User: The target is the iron donor protein CyaY from Ehrlichia: MSNSLCISDFQSLSYNLLNTLTEMIDKVDIDGVLECENYDGVVKISDSQGNVYVINKHEPSMQIWIASPISGSVRFSYDESSNTWISDKNDELFDFLRSEIRILFDIVI

The starting binder is a nanobody: QVQLQESGGGLVQPGGSLRLSCAASGFTFSDNNMYWVRQAPEKGLEWVSTIWADDGTTYYKESVKGRFTVSRDNAKNTLYLQMNSLKPEDAAQYYCATVIHSGDHSRTEYRGQGTQVTVSS

Here is the predicted structure of the unmutated complex.
Amino acid sequence: MSNSLCISDFQSLSYNLLNTLTEMIDKVDIDGVLECENYDGVVKISDSQGNVYVINKHEPSMQIWIASPISGSVRFSYDESSNTWISDKNDELFDFLRSEIRILFDIVI
Amino acid sequence: QVQLQESGGGLVQPGGSLRLSCAASGFTFSDNNMYWVRQAPEKGLEWVSTIWADDGTTYYKESVKGRFTVSRDNAKNTLYLQMNSLKPEDAAQYYCATVIHSGDHSRTEYRGQGTQVTVSS
């Protein structure tokens, strides 16, 4: 009867999340205007105009950390009851990223 | 109803200056981060600068850092962008924007109609 996330669950969930994000961006970036790197638990999205957006896993806290020029540092924890990643402002991760990517890169995911 | 109205655009020579304003209403301005985006012909939207509500921290796109200054006047519900040393590359439609949280997981971006900045060569 545990409702706590273990590190191996976090590693699997975060790995799948970061790969899914990379695939979504590659799929919608049909003009090739973004570079999306997924390396060592870090996803970095950049364009030729100097916009950079970083998403990384943070194993000690079992969180996804985002460095955003719009929202600052935002941290998401996995919510087992909803099976989604939730921030301290109660944003869902994909809704949050969709808004951020649209603002920064004019891309709809 | 949320409204954002930009003004202050115009035609300047390279090296010139402009000050953009954004009048805001329909939300608590002092509680919301504000940002500027721009769009040049045949280009996508480009984030330019952000100023946070809580402590006034500012962020700038690298290509405008040192030339542009974002500021806010919470008493007048107004966002500003002081643009100095303007280059032809800065010519664009400039929009002010914000994201409003409704408290039920709803998150909506609002953007004004924009103001045009033209830099003659």
């Amino acid at each position: 009867m545990s409702n706590s996330l273990c590190i191996s669950d976090f590693q699997s969930l975060s790995y799948n999340l970061l790969n899914t994000l990379t695939e979504m961006i590659d799929k919608v970036d049909i003009d090739g205007v973004l570079e999306c790197e997924n390396y060592d638990g870090v996803v970095k999205i950049s364009d030729s105009q100097g916009n950079v957006y970083v998403i990384n896993k943070h194993e000690p806290s079992m969180q996804i950390w985002i460095a955003s020029p719009i929202s600052g540092s935002v941290r998401f924890s996995y919510d087992e009851s909803s099976n989604t990643w939730i921030s301290d402002k109660n944003d869902e991760l994909f809704d949050f990223l969709r808004s951020e990517i649209r603002i920064l890169f004019d891309i709809v995911i | 109803q949320v409204q954002l109205q930009e003004s202050g655009g115009g035609l300047v020579q390279p090296g010139g200056s402009l000050r953009l304003s954004c009048a805001a209403s329909g939300f608590t301005f002092s509680d919301n981060n504000m940002y500027w985006v721009r769009q040049a012909p045949e280009k996508g939207l480009e984030w330019v600068s952000t100023i946070w509500a809580d402590d006034g921290t500012t962020y700038y796109k690298e290509s405008v850092k040192g030339r542009f200054t974002v500021s806010r006047d919470n008493a007048k519900n107004t966002l500003y962008l002081q643009m100095n040393s303007l280059k032809p590359e800065d010519a664009a439609q400039y929009y002010c924007a914000t994201v409003i949280h409704s408290g039920d997981h709803s998150r909506t971006e609002y953007r004004g109609q924009g103001t045009q900045v033209t830099v003659s060569s």

Where do they meet?

Model: The structures and binding outcomes here are all predictions, with no measurement behind them. Residues are numbered sequentially along each chain, not by an antibody scheme.

The target's site takes in the loop from S68 to G72, a polar loop from K89 to E92, a helix face running from D95 to L104, and the segment from Q49 to N51. The nanobody's CDR2 lies along the first loop, CDR1 sits by target I70 and I103, and CDR3 spans the polar loop and the helix. Framework residues reach target Q49, P69 and L104.

User: What does E109→N do in the binder's CDR3?

Model: It is predicted to be strongly deleterious. Binder E109 rests against target I103, and the mutant cannot be placed reliably on the target. Asparagine is shorter and uncharged, so either lost reach or lost charge could be responsible. The starting design stays as the reference, the design against which each mutant is judged.

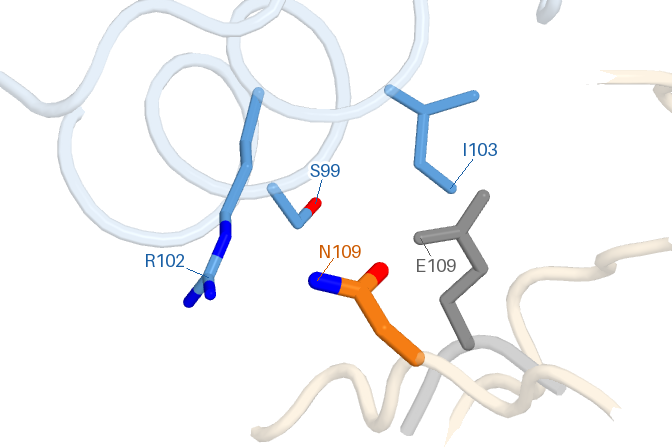
E109→N near target S99, R102 and I103, with the old side chain gray, the new one orange and target residues blue. Each close-up shows one of several predicted models, with close polar atoms joined by dashes; the discussion ignores those that don't recur across predictions.

User: And Y59→L, in CDR2?

Model: This mutant is predicted to bind more tightly. Binder Y59 only grazes target P69, while leucine lightly brushes both S68 and P69. A smaller aliphatic side chain may fit better beside this loop, though such faint contacts do not really explain the gain. Y59→L is carried forward into the new reference.

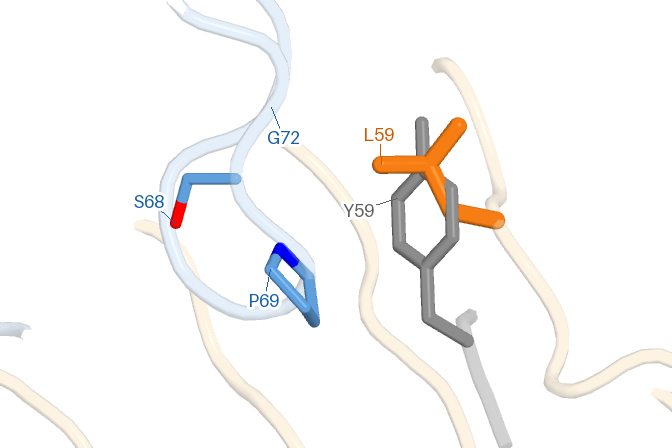
Y59→L beside target S68, P69 and G72.

User: How does E109→T fare?

Model: Binding is predicted to be much weaker, and the reference keeps E109. Where glutamate leans on target I103, threonine leaves the binder without a dependable pose. Like asparagine, it is short and neutral, which suggests that being polar is not enough here.

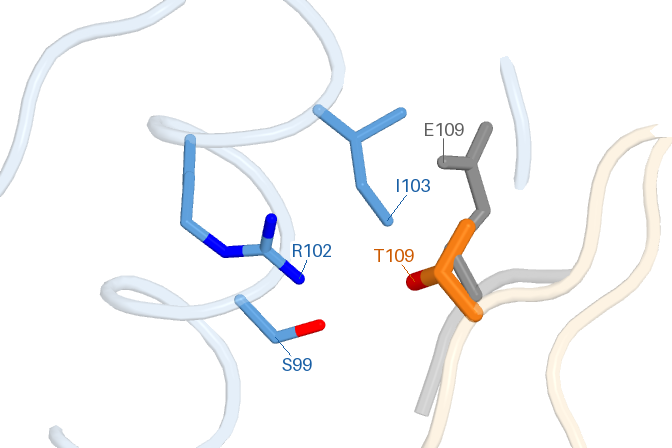
E109→T laid onto the reference pose, with target S99, R102 and I103.

User: What about T50→Y in CDR2?

Model: It is predicted to be highly deleterious, so T50 stays. The binder's threonine sits against target P69 and hydrogen-bonds to its backbone. No trustworthy complex emerges with tyrosine. It also has a hydroxyl, but at the far end of a large ring, probably out of position for the same bond.

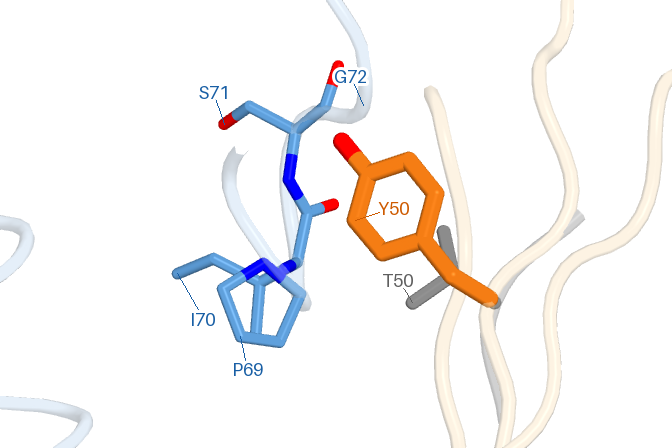
T50→Y laid onto the reference pose, with target P69, I70, S71 and G72.

User: What happens with R107→Q in CDR3?

Model: The mutant is predicted to bind far more weakly and is dropped. Binder R107 forms a salt bridge with target E100, hydrogen-bonds to S99, and lies against F96 and E100. Glutamine can make hydrogen bonds but lacks arginine's charge and reach, which may be why the mutant's placement is uncertain.

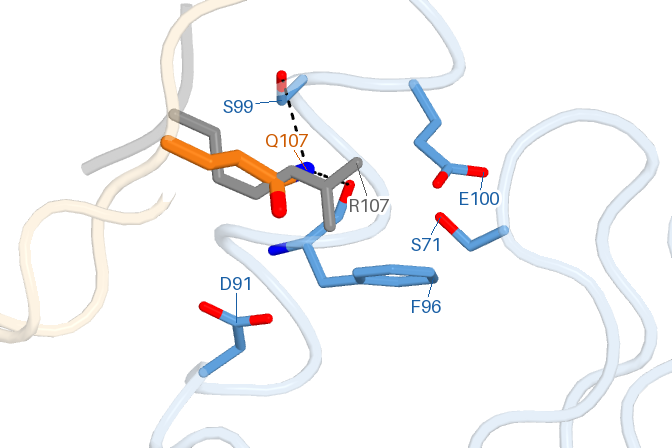
R107→Q among target S71, D91, F96, S99 and E100.

User: And R107→N?

Model: This is also predicted to be strongly deleterious, leaving the reference unchanged. No reliable pose replaces arginine's hold on target F96, S99 and E100. Asparagine is shorter still than glutamine and equally unable to form a salt bridge, consistent with a need for a long, positive side chain.

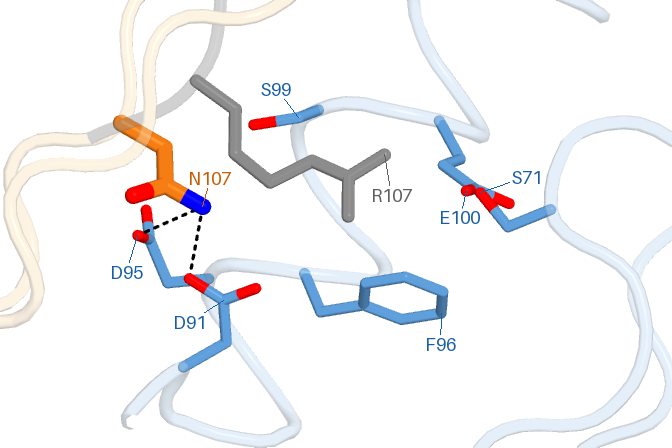
R107→N with target D91, D95, F96, S99 and E100.

User: In CDR1, what is the effect of Y35→R?

Model: Much weaker binding is predicted, and Y35 is retained. The binder's tyrosine nestles against target I70 and I103, whereas the arginine mutant has no well-defined docking position. Setting a charge against these isoleucines would likely strip it of water without offering a partner in return.

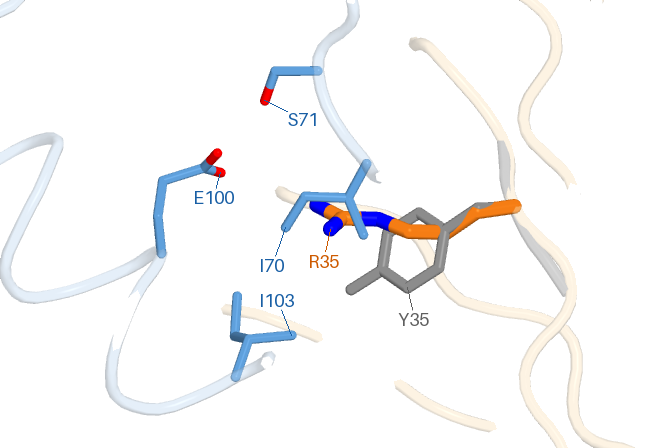
Y35→R laid onto the reference pose, with target I70, S71, E100 and I103.

User: What about Y35→F?

Model: It is predicted to be neutral. Phenylalanine meets target I70 and I103 just as tyrosine does, suggesting that the ring does the work and the hydroxyl adds little. With no clear gain, the reference keeps Y35.

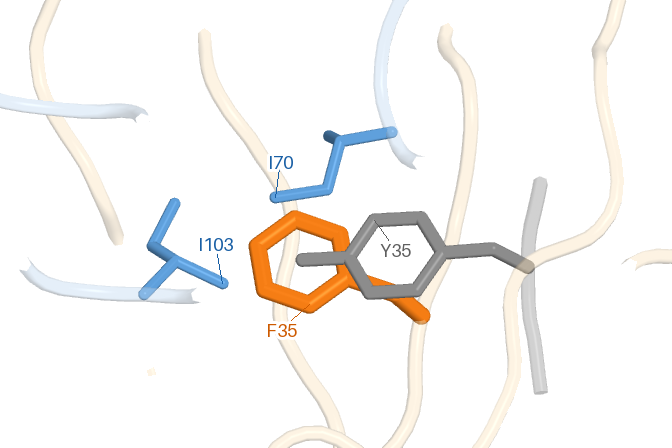
Y35→F beside target I70 and I103.

User: How does N33→F turn out, also in CDR1?

Model: It is predicted to be severely deleterious and is not kept. Binder N33 only skims target I70 and S71, yet with phenylalanine the binding arrangement becomes uncertain. There may be too little room for a ring: a light contact need not mean an empty pocket.

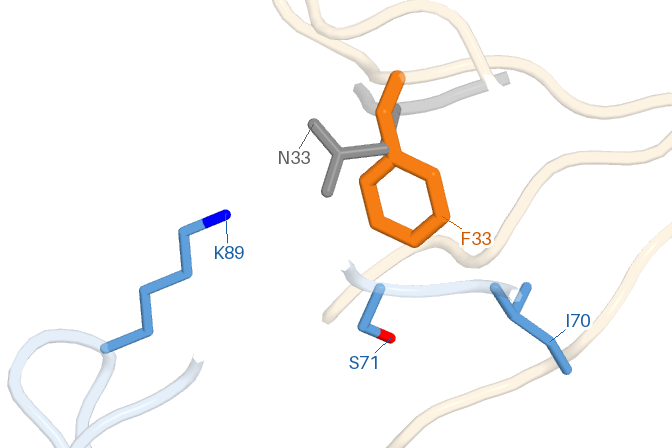
N33→F near target I70, S71 and K89.

User: What does T50→V do?

Model: The mutant is predicted to bind much more weakly, so threonine remains. Valine has nearly the same shape but no hydroxyl to bond with the backbone of target P69, and it yields no convincing pose. Together with the tyrosine result, this suggests that binder position 50 needs a hydroxyl on a small side chain.

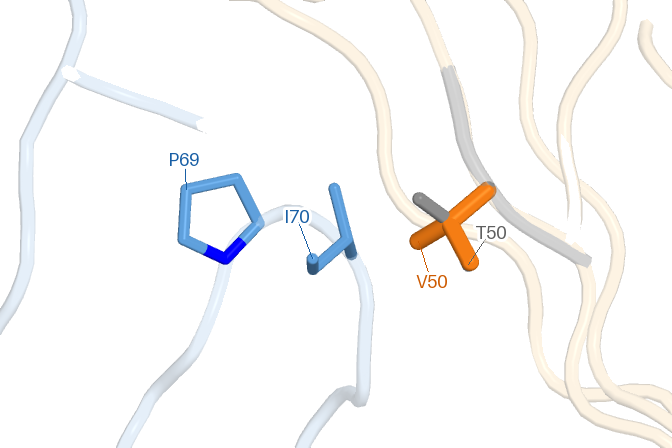
T50→V laid onto the reference pose, with target P69 and I70.

User: And W52→N, in CDR2?

Model: It is predicted to be strongly beneficial. Binder W52 presses on target G72, while asparagine makes only glancing contact with S71 and G72. Elsewhere, the backbone of binder framework residue G44 gains a hydrogen bond to target Q49. Removing the bulky ring may let the whole nanobody settle more favorably. The new reference carries Y59→L + W52→N.

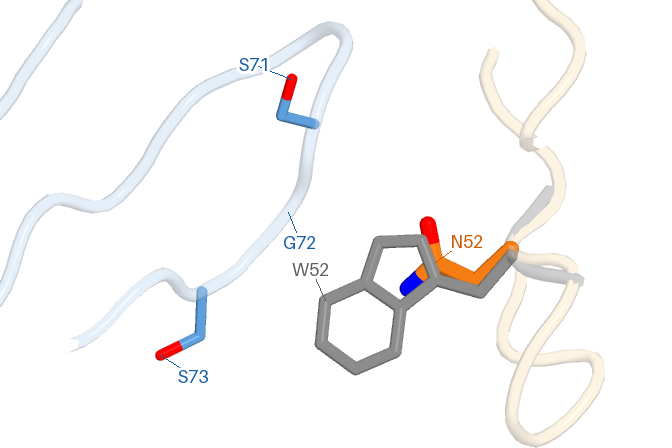
W52→N beside target S71, G72 and S73.

User: What comes of T58→A in the same loop?

Model: The predicted effect is neutral. Neither threonine nor alanine at binder position 58 keeps up a contact with the target, so there is probably little to gain or lose by the swap. T58 stays.

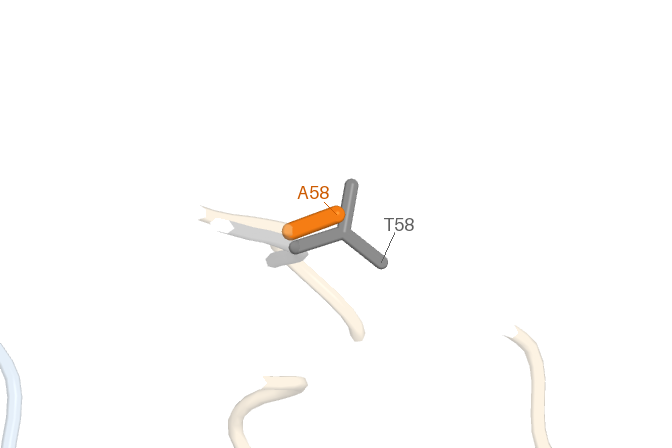
T58→A, with no target residue close enough to be drawn.

User: How does R107→N behave on the present reference?

Model: It is again predicted to bind far more weakly, and R107 is kept. Here arginine makes salt bridges to target D91 and E100, hydrogen-bonds to S99, and lies along F96 and E100. Asparagine merely brushes target D91, D95, F96 and S99.

The change also spreads. Binder Y35 gains contact with target I103, binder W47 with target I70, and binder T50 bonds to that isoleucine's backbone. But binder G44 loses its hydrogen bond to target Q49, and binder W47 loses those to target N51 and P69. The new contacts apparently cannot make up for the lost polar ones.

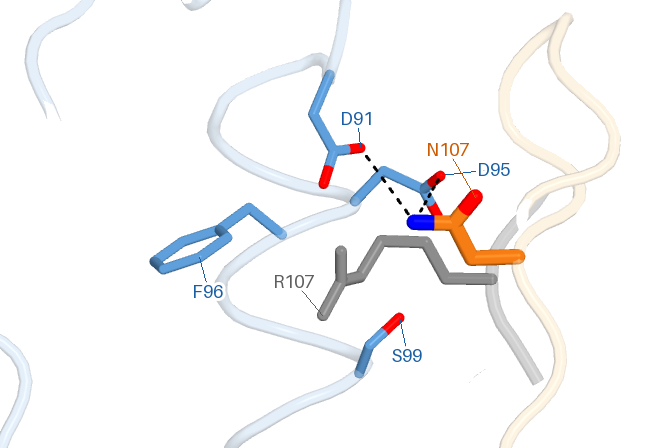
R107→N with the reference binder laid onto the mutant's pose, near target D91, D95, F96 and S99.

User: What about R107→Y?

Model: That substitution is predicted to be highly deleterious and is discarded. The mutant has no dependable pose. A ring could in principle lie against target F96, but it cannot replace the salt bridges to D91 and E100, so size alone seems insufficient.

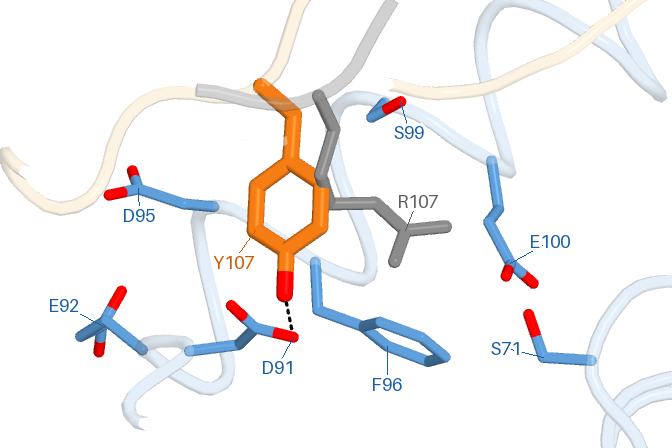
R107→Y among target D91, E92, D95, F96, S99 and E100.

User: And Y35→K?

Model: Binding is predicted to be far weaker, so Y35 stays. In this reference the ring rests on target I70; with lysine, the binder cannot be positioned with any certainty. As with arginine, a flexible, charged side chain appears ill suited to a nonpolar spot that accepts either tyrosine or phenylalanine.

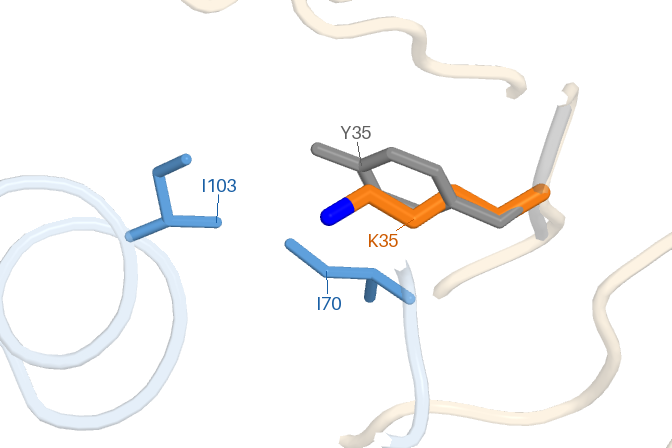
Y35→K laid onto the reference pose, with target I70 and I103.

User: What does V99→H do in the binder's CDR3?

Model: It is predicted to be strongly deleterious, and valine is retained. Binder V99 only just reaches target I70 and I103, while histidine sits firmly against I103. Binder Y35 and L45 also gain contact with target I103, and binder W47 with target I70. These added contacts do not explain the result. One possibility is the cost of burying a larger, polar ring in a nonpolar space.

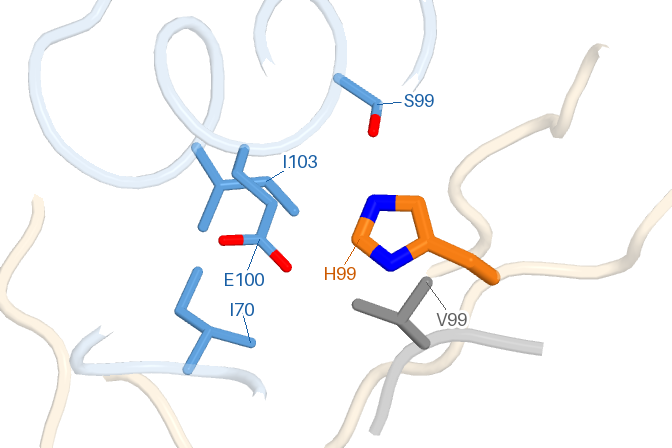
V99→H near target I70, S99, E100 and I103.

User: How about N52→F?

Model: This mutant is predicted to bind more weakly, so N52 remains. Phenylalanine turns light contacts with target S71 and G72 into close ones, and binder L59 settles against target P69. However, the hydrogen bonds from binder G44 to target Q49 and from binder W47 to the backbone of target P69 disappear. The G44 bond is missing with both tryptophan and phenylalanine, suggesting that a ring here shifts how the framework sits.

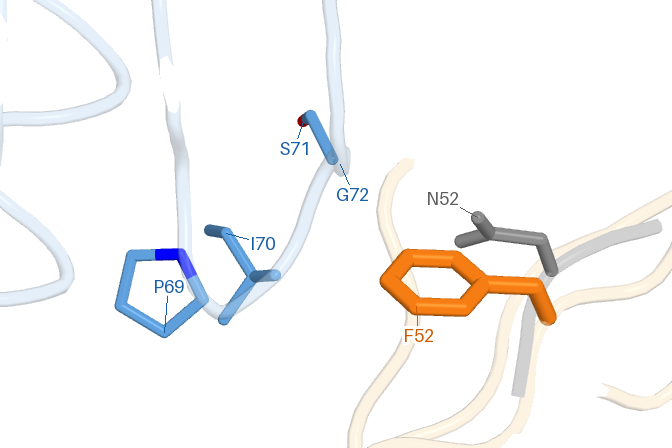
N52→F beside target P69, I70, S71 and G72.

User: And D54→E, in CDR2?

Model: It is predicted to be neutral, and the reference keeps D54. The binder's aspartate forms a salt bridge with target K89, whereas glutamate makes no lasting target contact. That bridge therefore seems to contribute little, as is common for charge pairs exposed to water.

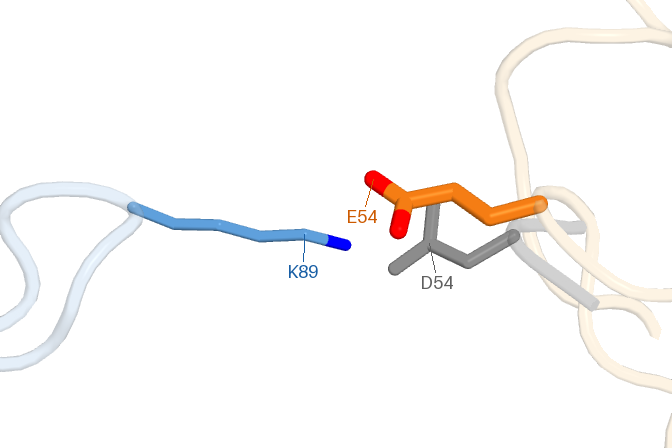
D54→E near target K89.

User: Which design is best overall?

Model: The one carrying W52→N + Y59→L, which is predicted to bind much more tightly than the start and has a confidently modelled interface. Its sequence is: QVQLQESGGGLVQPGGSLRLSCAASGFTFSDNNMYWVRQAPEKGLEWVSTINADDGTTLYKESVKGRFTVSRDNAKNTLYLQMNSLKPEDAAQYYCATVIHSGDHSRTEYRGQGTQVTVSS

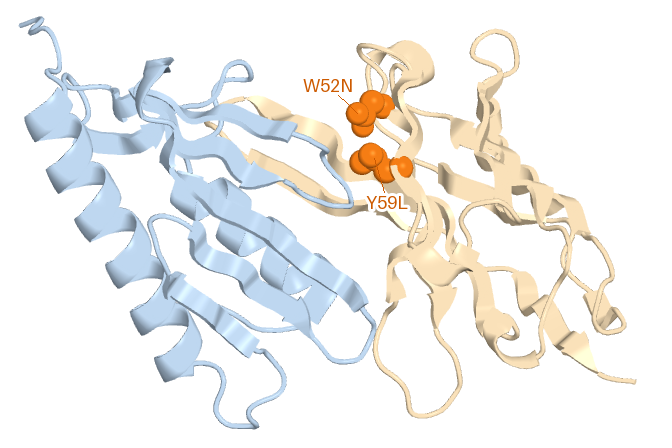
The whole final complex, with the target pale blue, the binder pale orange and the side chains that differ from the start as orange spheres.

User: What does this target want from a binder?

Model: The predictions favor arginine at binder position 107, linking target D91 and E100 while lying against F96. They favor an aromatic ring at binder 35, tyrosine or phenylalanine, against target I70. Threonine at binder 50 supplies a short hydrogen-bonding side chain for the backbone of target P69, and glutamate at binder 109, beside target I103, does far better than the shorter neutral residues tried.

Along the target's S68 to G72 loop, the predictions prefer modest side chains to rings: asparagine at binder 33 and 52, and leucine at 59. The modelled interface also uses the framework, with binder G44, L45, W47 and K61 hydrogen-bonding to target Q49 or N51. In CDR3, H101 and H105 bond to target D91 and N90, respectively. No substitution tests these framework residues or histidines, so their importance is uncertain. Binder positions 54 and 58 tolerate the changes tried.

In the binder, the predictions argue against a neutral residue at 107, a positive charge at 35, a missing or displaced hydroxyl at 50, and histidine in place of valine at 99. They also caution against adding bulk simply to touch more of the target: at binder 52 and 99, closer contact comes with weaker predicted binding.